# Interface mutations in a minibinder against a pentapeptide repeat protein

The binder covers a patch of loops and a short stretch of helix on a pentapeptide repeat-containing protein from Cyanophyceae. This surface combines acidic and hydrophobic side chains with accessible backbone groups. The 65-residue minibinder meets it with its second and third helices. All structures and effects on binding described here are computed, not measured.

Target sequence: MLDRHERARLSLIINGGKRLPLIRRDIMFSSGATELLERYATGVRDFSRANLRAIVLKQANLRGINLQDADLGDANLLNADLMEADLSSANLSHASLQKADLTQANLESATLHKADMREAKLHGTRLCGADLREVNLSNADLRDADLKGATLSGADLLHASFYRANLGGADLRGADLFQVHLKDAYFDDKTQFDPGFDPIALKMQRSG

Starting binder: MITDEEAKRQVKTDFGRWALRQAIMRLKKEGYFERYSPEEQREIILEVLKAFLAYLFGVPYEPSQ

Modelled complex:
Amino acid sequence: MLDRHERARLSLIINGGKRLPLIRRDIMFSSGATELLERYATGVRDFSRANLRAIVLKQANLRGINLQDADLGDANLLNADLMEADLSSANLSHASLQKADLTQANLESATLHKADMREAKLHGTRLCGADLREVNLSNADLRDADLKGATLSGADLLHASFYRANLGGADLRGADLFQVHLKDAYFDDKTQFDPGFDPIALKMQRSG
Amino acid sequence: MITDEEAKRQVKTDFGRWALRQAIMRLKKEGYFERYSPEEQREIILEVLKAFLAYLFGVPYEPSQ
Repeated sequence: MLDRHERARLSLIINGGKRLPLIRRDIMFSSGATELLERYATGVRDFSRANLRAIVLKQANLRGINLQDADLGDANLLNADLMEADLSSANLSHASLQKADLTQANLESATLHKADMREAKLHGTRLCGADLREVNLSNADLRDADLKGATLSGADLLHASFYRANLGGADLRGADLFQVHLKDAYFDDKTQFDPGFDPIALKMQRSG
Repeated sequence: MITDEEAKRQVKTDFGRWALRQAIMRLKKEGYFERYSPEEQREIILEVLKAFLAYLFGVPYEPSQ
């Protein structure tokens, strides 16, 4: 047995030796996704700093997963359940997160540049210091989210709800705010808007 | 309700100019300018601006047609 083949077999043994049952949606998961989901099903939650670039995890149950500092660039997380996940400092650039459930997830200091987050559930999500430049958040639910110091420049925010969200220190210059819901969202002297924007007309609340 | 006259008055303010830029940006993103003549584009921009101002001010939108 060659050492290379022995390493492959040892990887299967370390991974529990158990394959997930074939699902009618096998095309939604890459081989790395199969290993991750098998470990998650056995109760493993710590995938911090994992290299998961371009992984396919559509519709996956990833509640409470620890993906702190993980690289999920270009990942497909369409409809994934990431409720209460730790994605702090993760790279999610260009990721597909459409309709993903990120309710109460931790995305502090995460990079979401050009991610697709249309219709994402972000209620109560921590996004302090996140890089959301050019993100698509149209129709997303950001109620009660904490976006303090986040960068939203160039973001598409059509119909997004920021009801009671914290936008203190956020950079909203160049964002598309057409029909955005900013009622009772908080802003402060460090929040940056395009010329002519009036936060009081949008029913925002000054904090601080 | 936002009339043509009110919308034209609003675009003389900084807030109204901001609202106009948002309407134009949205229409450009949706590809509306490639489908219509310049005159039709101006009519569409005015209607979208009126709808957006109505939304921002919490009043009913009344289409021109």

Each variant is built on and compared with the best design so far, called the template.

## R26L

Replacing R26 in binder helix 2 with leucine is expected to hurt binding severely. The arginine forms salt bridges with target D156 and D176 and lies against L158 and F178. The variant cannot be placed reliably on the target, probably because leucine offers hydrophobic surface but no charge to pair with the aspartates. The template keeps R26.

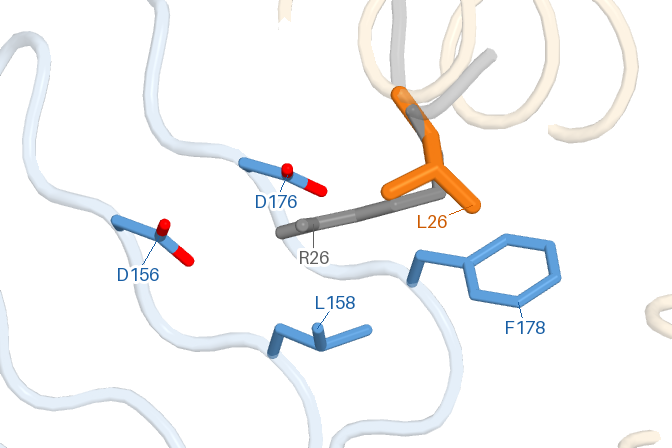
R26L beside target D156, L158, D176 and F178, with the old side chain gray, the new one orange and target residues blue. In every panel, a dashed line is a polar contact in that particular model; a bond that most other predictions lack is treated as absent in the text.

## W18N and A23N

Together, the helix 2 mutations W18N and A23N are expected to hurt greatly. Binder W18 rests on target L177, G196, F197 and L202, whereas A23 only grazes target F178. No dependable binding mode emerges for the variant. Loss of the broad indole ring is a plausible cause, although the mutations are not tested separately. Neither is retained.

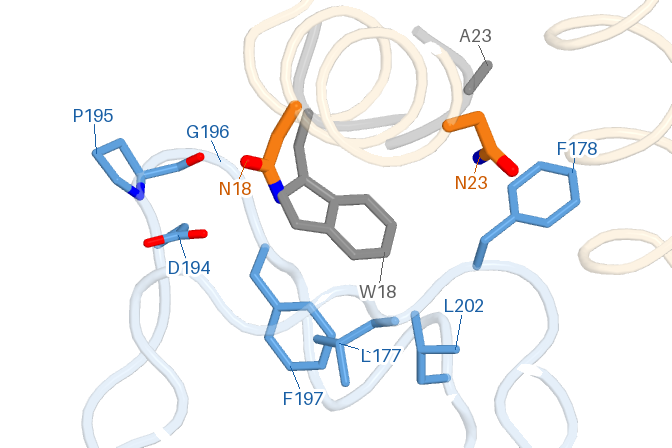
W18N and A23N laid onto the template's pose, with target L177, F178, D194 to F197 and L202.

## R21W

Tryptophan in place of R21, also in helix 2, is expected to hurt. The arginine hydrogen-bonds to the backbone of target P195, while tryptophan finds no lasting partner. Nearby, binder Q22 gains packing on target L177 and a hydrogen bond to the F178 backbone, but binder M25 loses contact with target D176. The gains apparently fall short of the losses, and R21 stays.

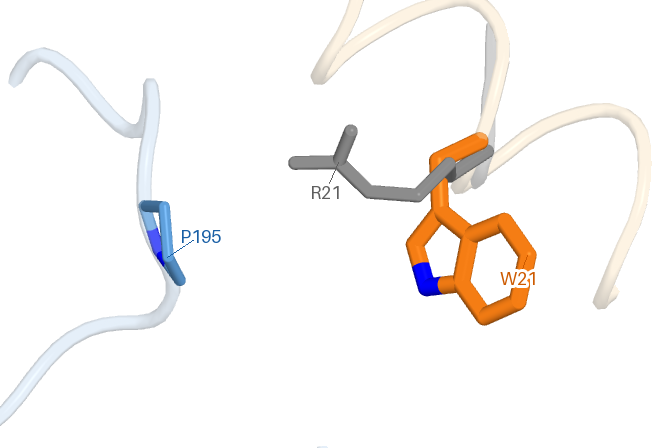
R21W with target P195.

## Y55H

In binder helix 3, Y55H is expected to help. Tyrosine lies against target Q179, V180 and H181, hydrogen-bonding to H181 and the V180 backbone. Histidine keeps the backbone bond and the packing on Q179 and H181, and trades the H181 hydrogen bond for one to Q179. Its smaller, polar ring may fit this loop better. H55 enters the template.

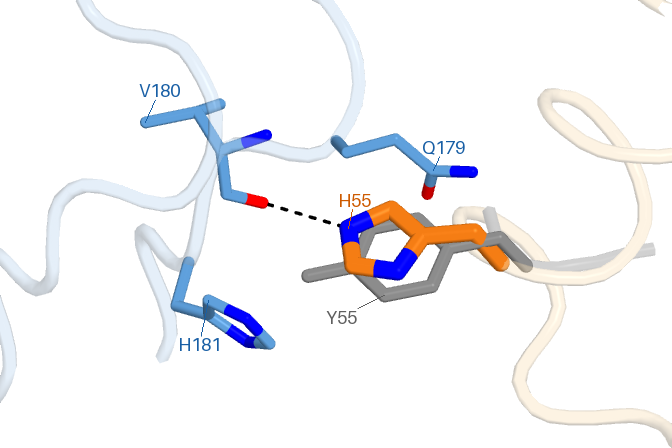
Y55H beside target Q179, V180 and H181.

## K29N

The helix 2 mutation K29N is expected to hurt binding. Lysine forms salt bridges with target D156 and D176 and also packs against D176, whereas asparagine makes only a hydrogen bond to D176. A short, neutral amide seems a poor substitute for a long, positive side chain at this acidic site. K29 is kept.

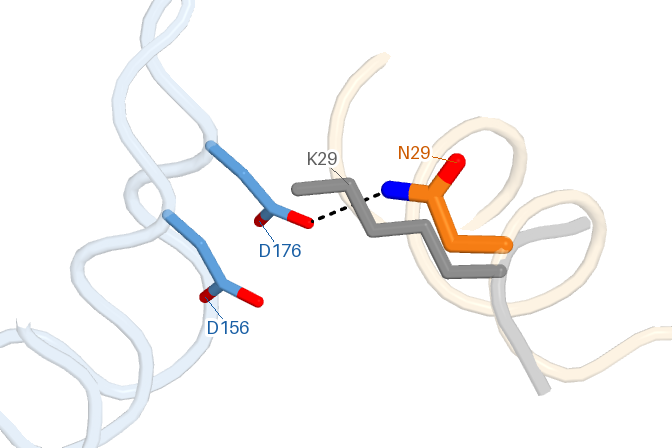
K29N with target D156 and D176.

## H55Q

Changing the recently introduced H55 to glutamine is expected to hurt. Glutamine still touches target Q179 and bonds to the V180 backbone, but lacks histidine's hydrogen bond to Q179 and its packing on H181. Polarity alone therefore appears insufficient, and the ring's shape may matter. The template retains histidine.

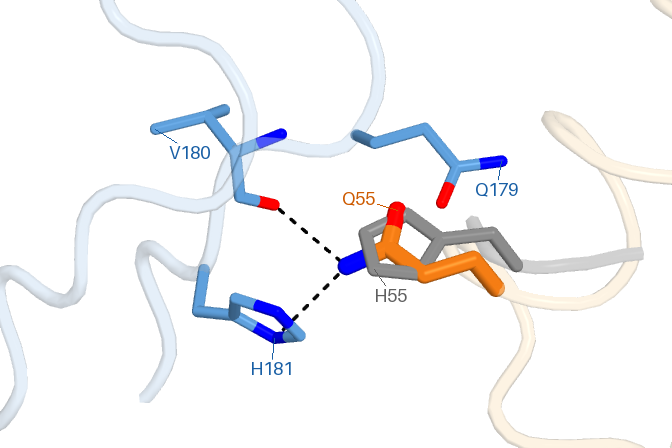
H55Q beside target Q179, V180 and H181.

## V48F

Enlarging V48 in helix 3 to phenylalanine is expected to help. Both side chains contact target F178, but an aromatic ring can plausibly cover it more fully. Packing also appears between binder Q22 and target L177, and between binder A23 and target F178, suggesting a closer fit along helix 2. F48 is carried forward.

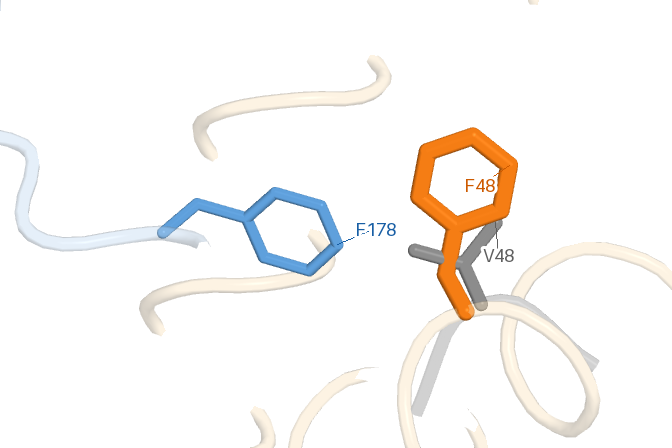
V48F with target F178.

## L56F

Phenylalanine in place of L56 in helix 3 is expected to hurt substantially. Either residue contacts target L202, but the variant loses the packing just gained by binder Q22 and A23. The bulkier ring may shift how the binder sits, loosening the interface elsewhere. L56 remains.

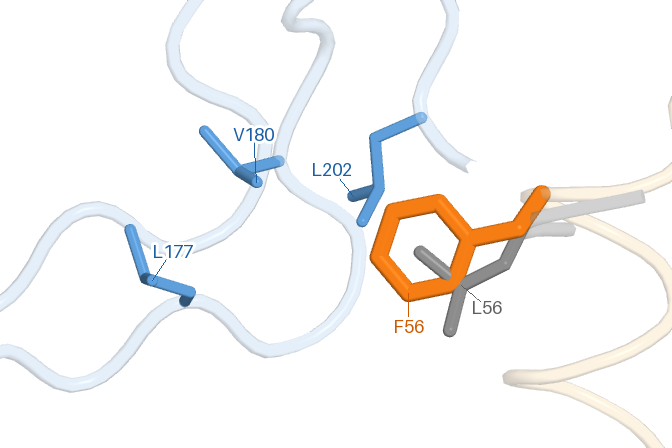
L56F with target L177, V180 and L202.

## D14P

D14P, in helix 2, is expected to leave binding essentially unchanged. Aspartate and proline each only brush target G196, consistent with a peripheral position. Proline often disrupts helices, yet seems tolerated here. The template keeps D14.

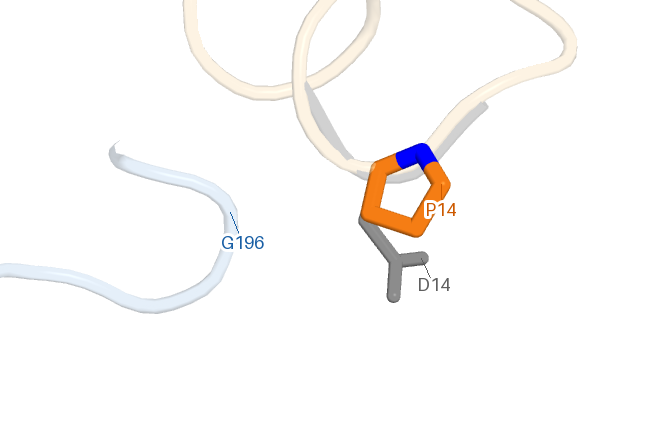
D14P beside target G196.

## F15R and M25I

Combining F15R and M25I in helix 2 is expected to hurt severely. Binder F15 sits against target D198, A201 and L202, and binder M25 against target D176. With both replaced, the binder's placement becomes uncertain. Arginine may suit the partly hydrophobic site poorly despite the nearby aspartate, but isoleucine could also contribute. Both mutations are dropped.

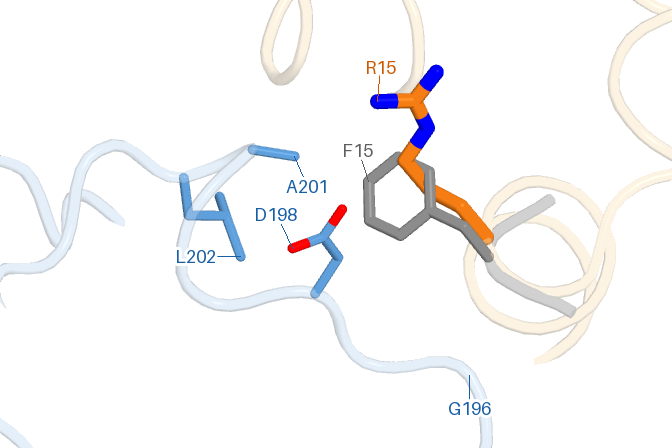
F15R with target G196, D198, A201 and L202.

## A51K

Lysine in place of A51 in helix 3 is expected to help. Alanine scarcely reaches target Q179, whereas lysine packs against it. No salt bridge appears, so the benefit may come from length more than charge. Although binder A23 loses its packing on target F178, K51 joins the template.

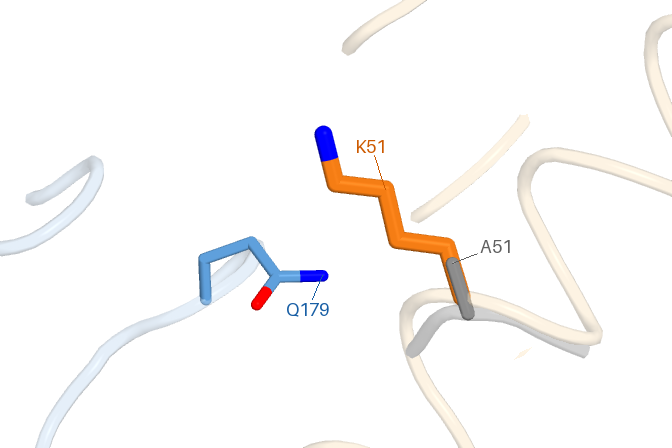
A51K beside target Q179.

## F52L

The helix 3 mutation F52L is expected to hurt greatly. Phenylalanine spans target L177, F178 and Q179, while leucine reaches only F178. The smaller side chain probably leaves this central loop poorly covered, despite being hydrophobic. F52 is retained.

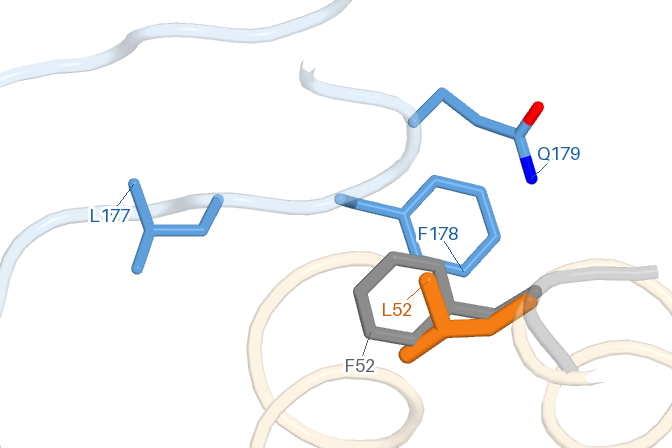
F52L with target L177, F178 and Q179.

## Q22M and Q41L

Q22M in helix 2 and Q41L in helix 3 are jointly expected to help. Binder Q22 hydrogen-bonds to the backbone of target A175 and L177 and rests on L177. Methionine gives up those bonds and packs along D176 and L177. Binder position 41 has no persistent target contact with either side chain. Methionine's flexible, nonpolar chain may explain the gain, but an indirect effect of leucine cannot be excluded. Both pass into the template.

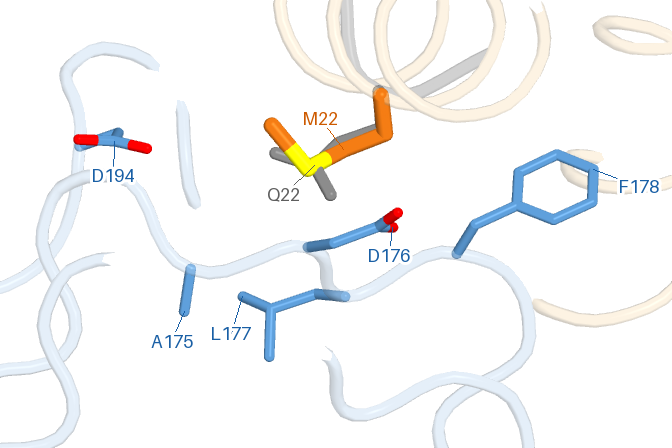
Q22M with target A175 to F178 and D194.

## F52Y

Adding a hydroxyl to binder F52, through F52Y, is expected to hurt substantially. Tyrosine keeps contact with target F178 and Q179, but replaces packing on L177 with a hydrogen bond to its backbone. Accommodating the polar group may cost more than that bond returns. Taken with F52L, this suggests a site closely matched to phenylalanine, which stays.

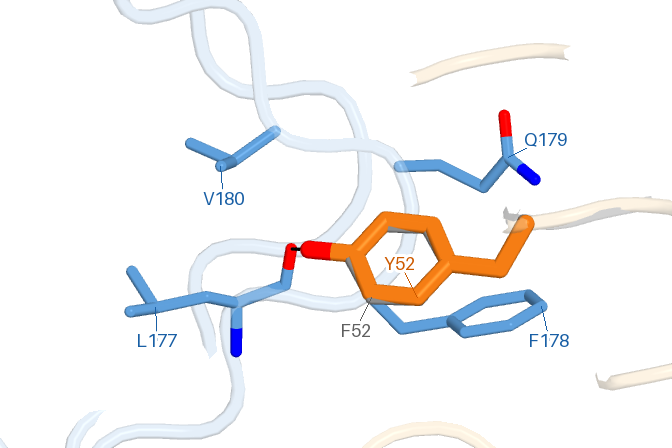
F52Y with target L177, F178, Q179 and V180.

## F15N

On its own, F15N in helix 2 is expected to hurt severely. The ring's packing on target D198, A201 and L202 gives way to glancing contacts with G196, F197, D198 and A201. Binder F52 also loses its packing on target L177, although a backbone hydrogen bond appears between binder K51 and target Q179. A small amide probably cannot anchor this edge of the interface. F15 is kept.

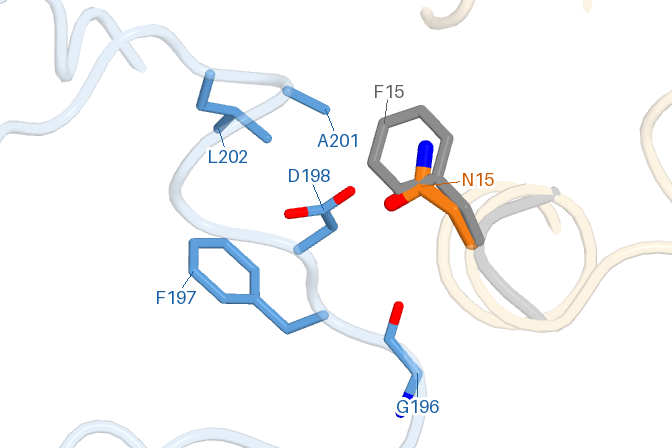
F15N with target G196, F197, D198, A201 and L202.

## The design carrying Q22M, Q41L, V48F, A51K and Y55H

The best design overall combines these five mutations. It is predicted to bind far better than the starting binder, and its interface is modelled with confidence.

Final binder: MITDEEAKRQVKTDFGRWALRMAIMRLKKEGYFERYSPEELREIILEFLKKFLAHLFGVPYEPSQ

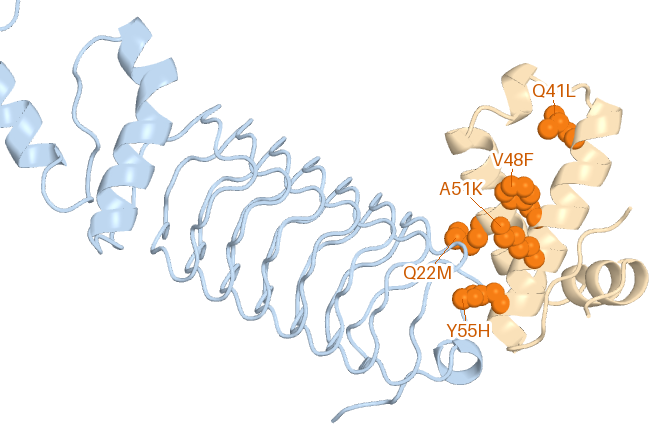
The whole final complex, with the target pale blue, the binder pale orange and the side chains that differ from the start as orange spheres.

## What the target asks of a binder

The predictions favor hydrophobic coverage of the target around L177, F178 and L202. On the binder, this means aromatic residues at 15, 18 and 48, phenylalanine at 52 and leucine at 56. Methionine at 22 fits the pattern, though its support, like that for W18, comes from a paired mutation.

Long, positive side chains are favored at binder positions 26 and 29, facing the target's acidic D156 and D176, as is arginine at 21, reaching the target P195 backbone. Along the target loop from Q179 to H181, the preferred binder residues are lysine at 51 and histidine at 55.

The predictions argue against neutralizing binder positions 26 or 29, shrinking the aromatic anchors, or placing bulky rings at 21 or 56. They also disfavor a hydroxyl on the ring at 52, even though it adds a hydrogen bond.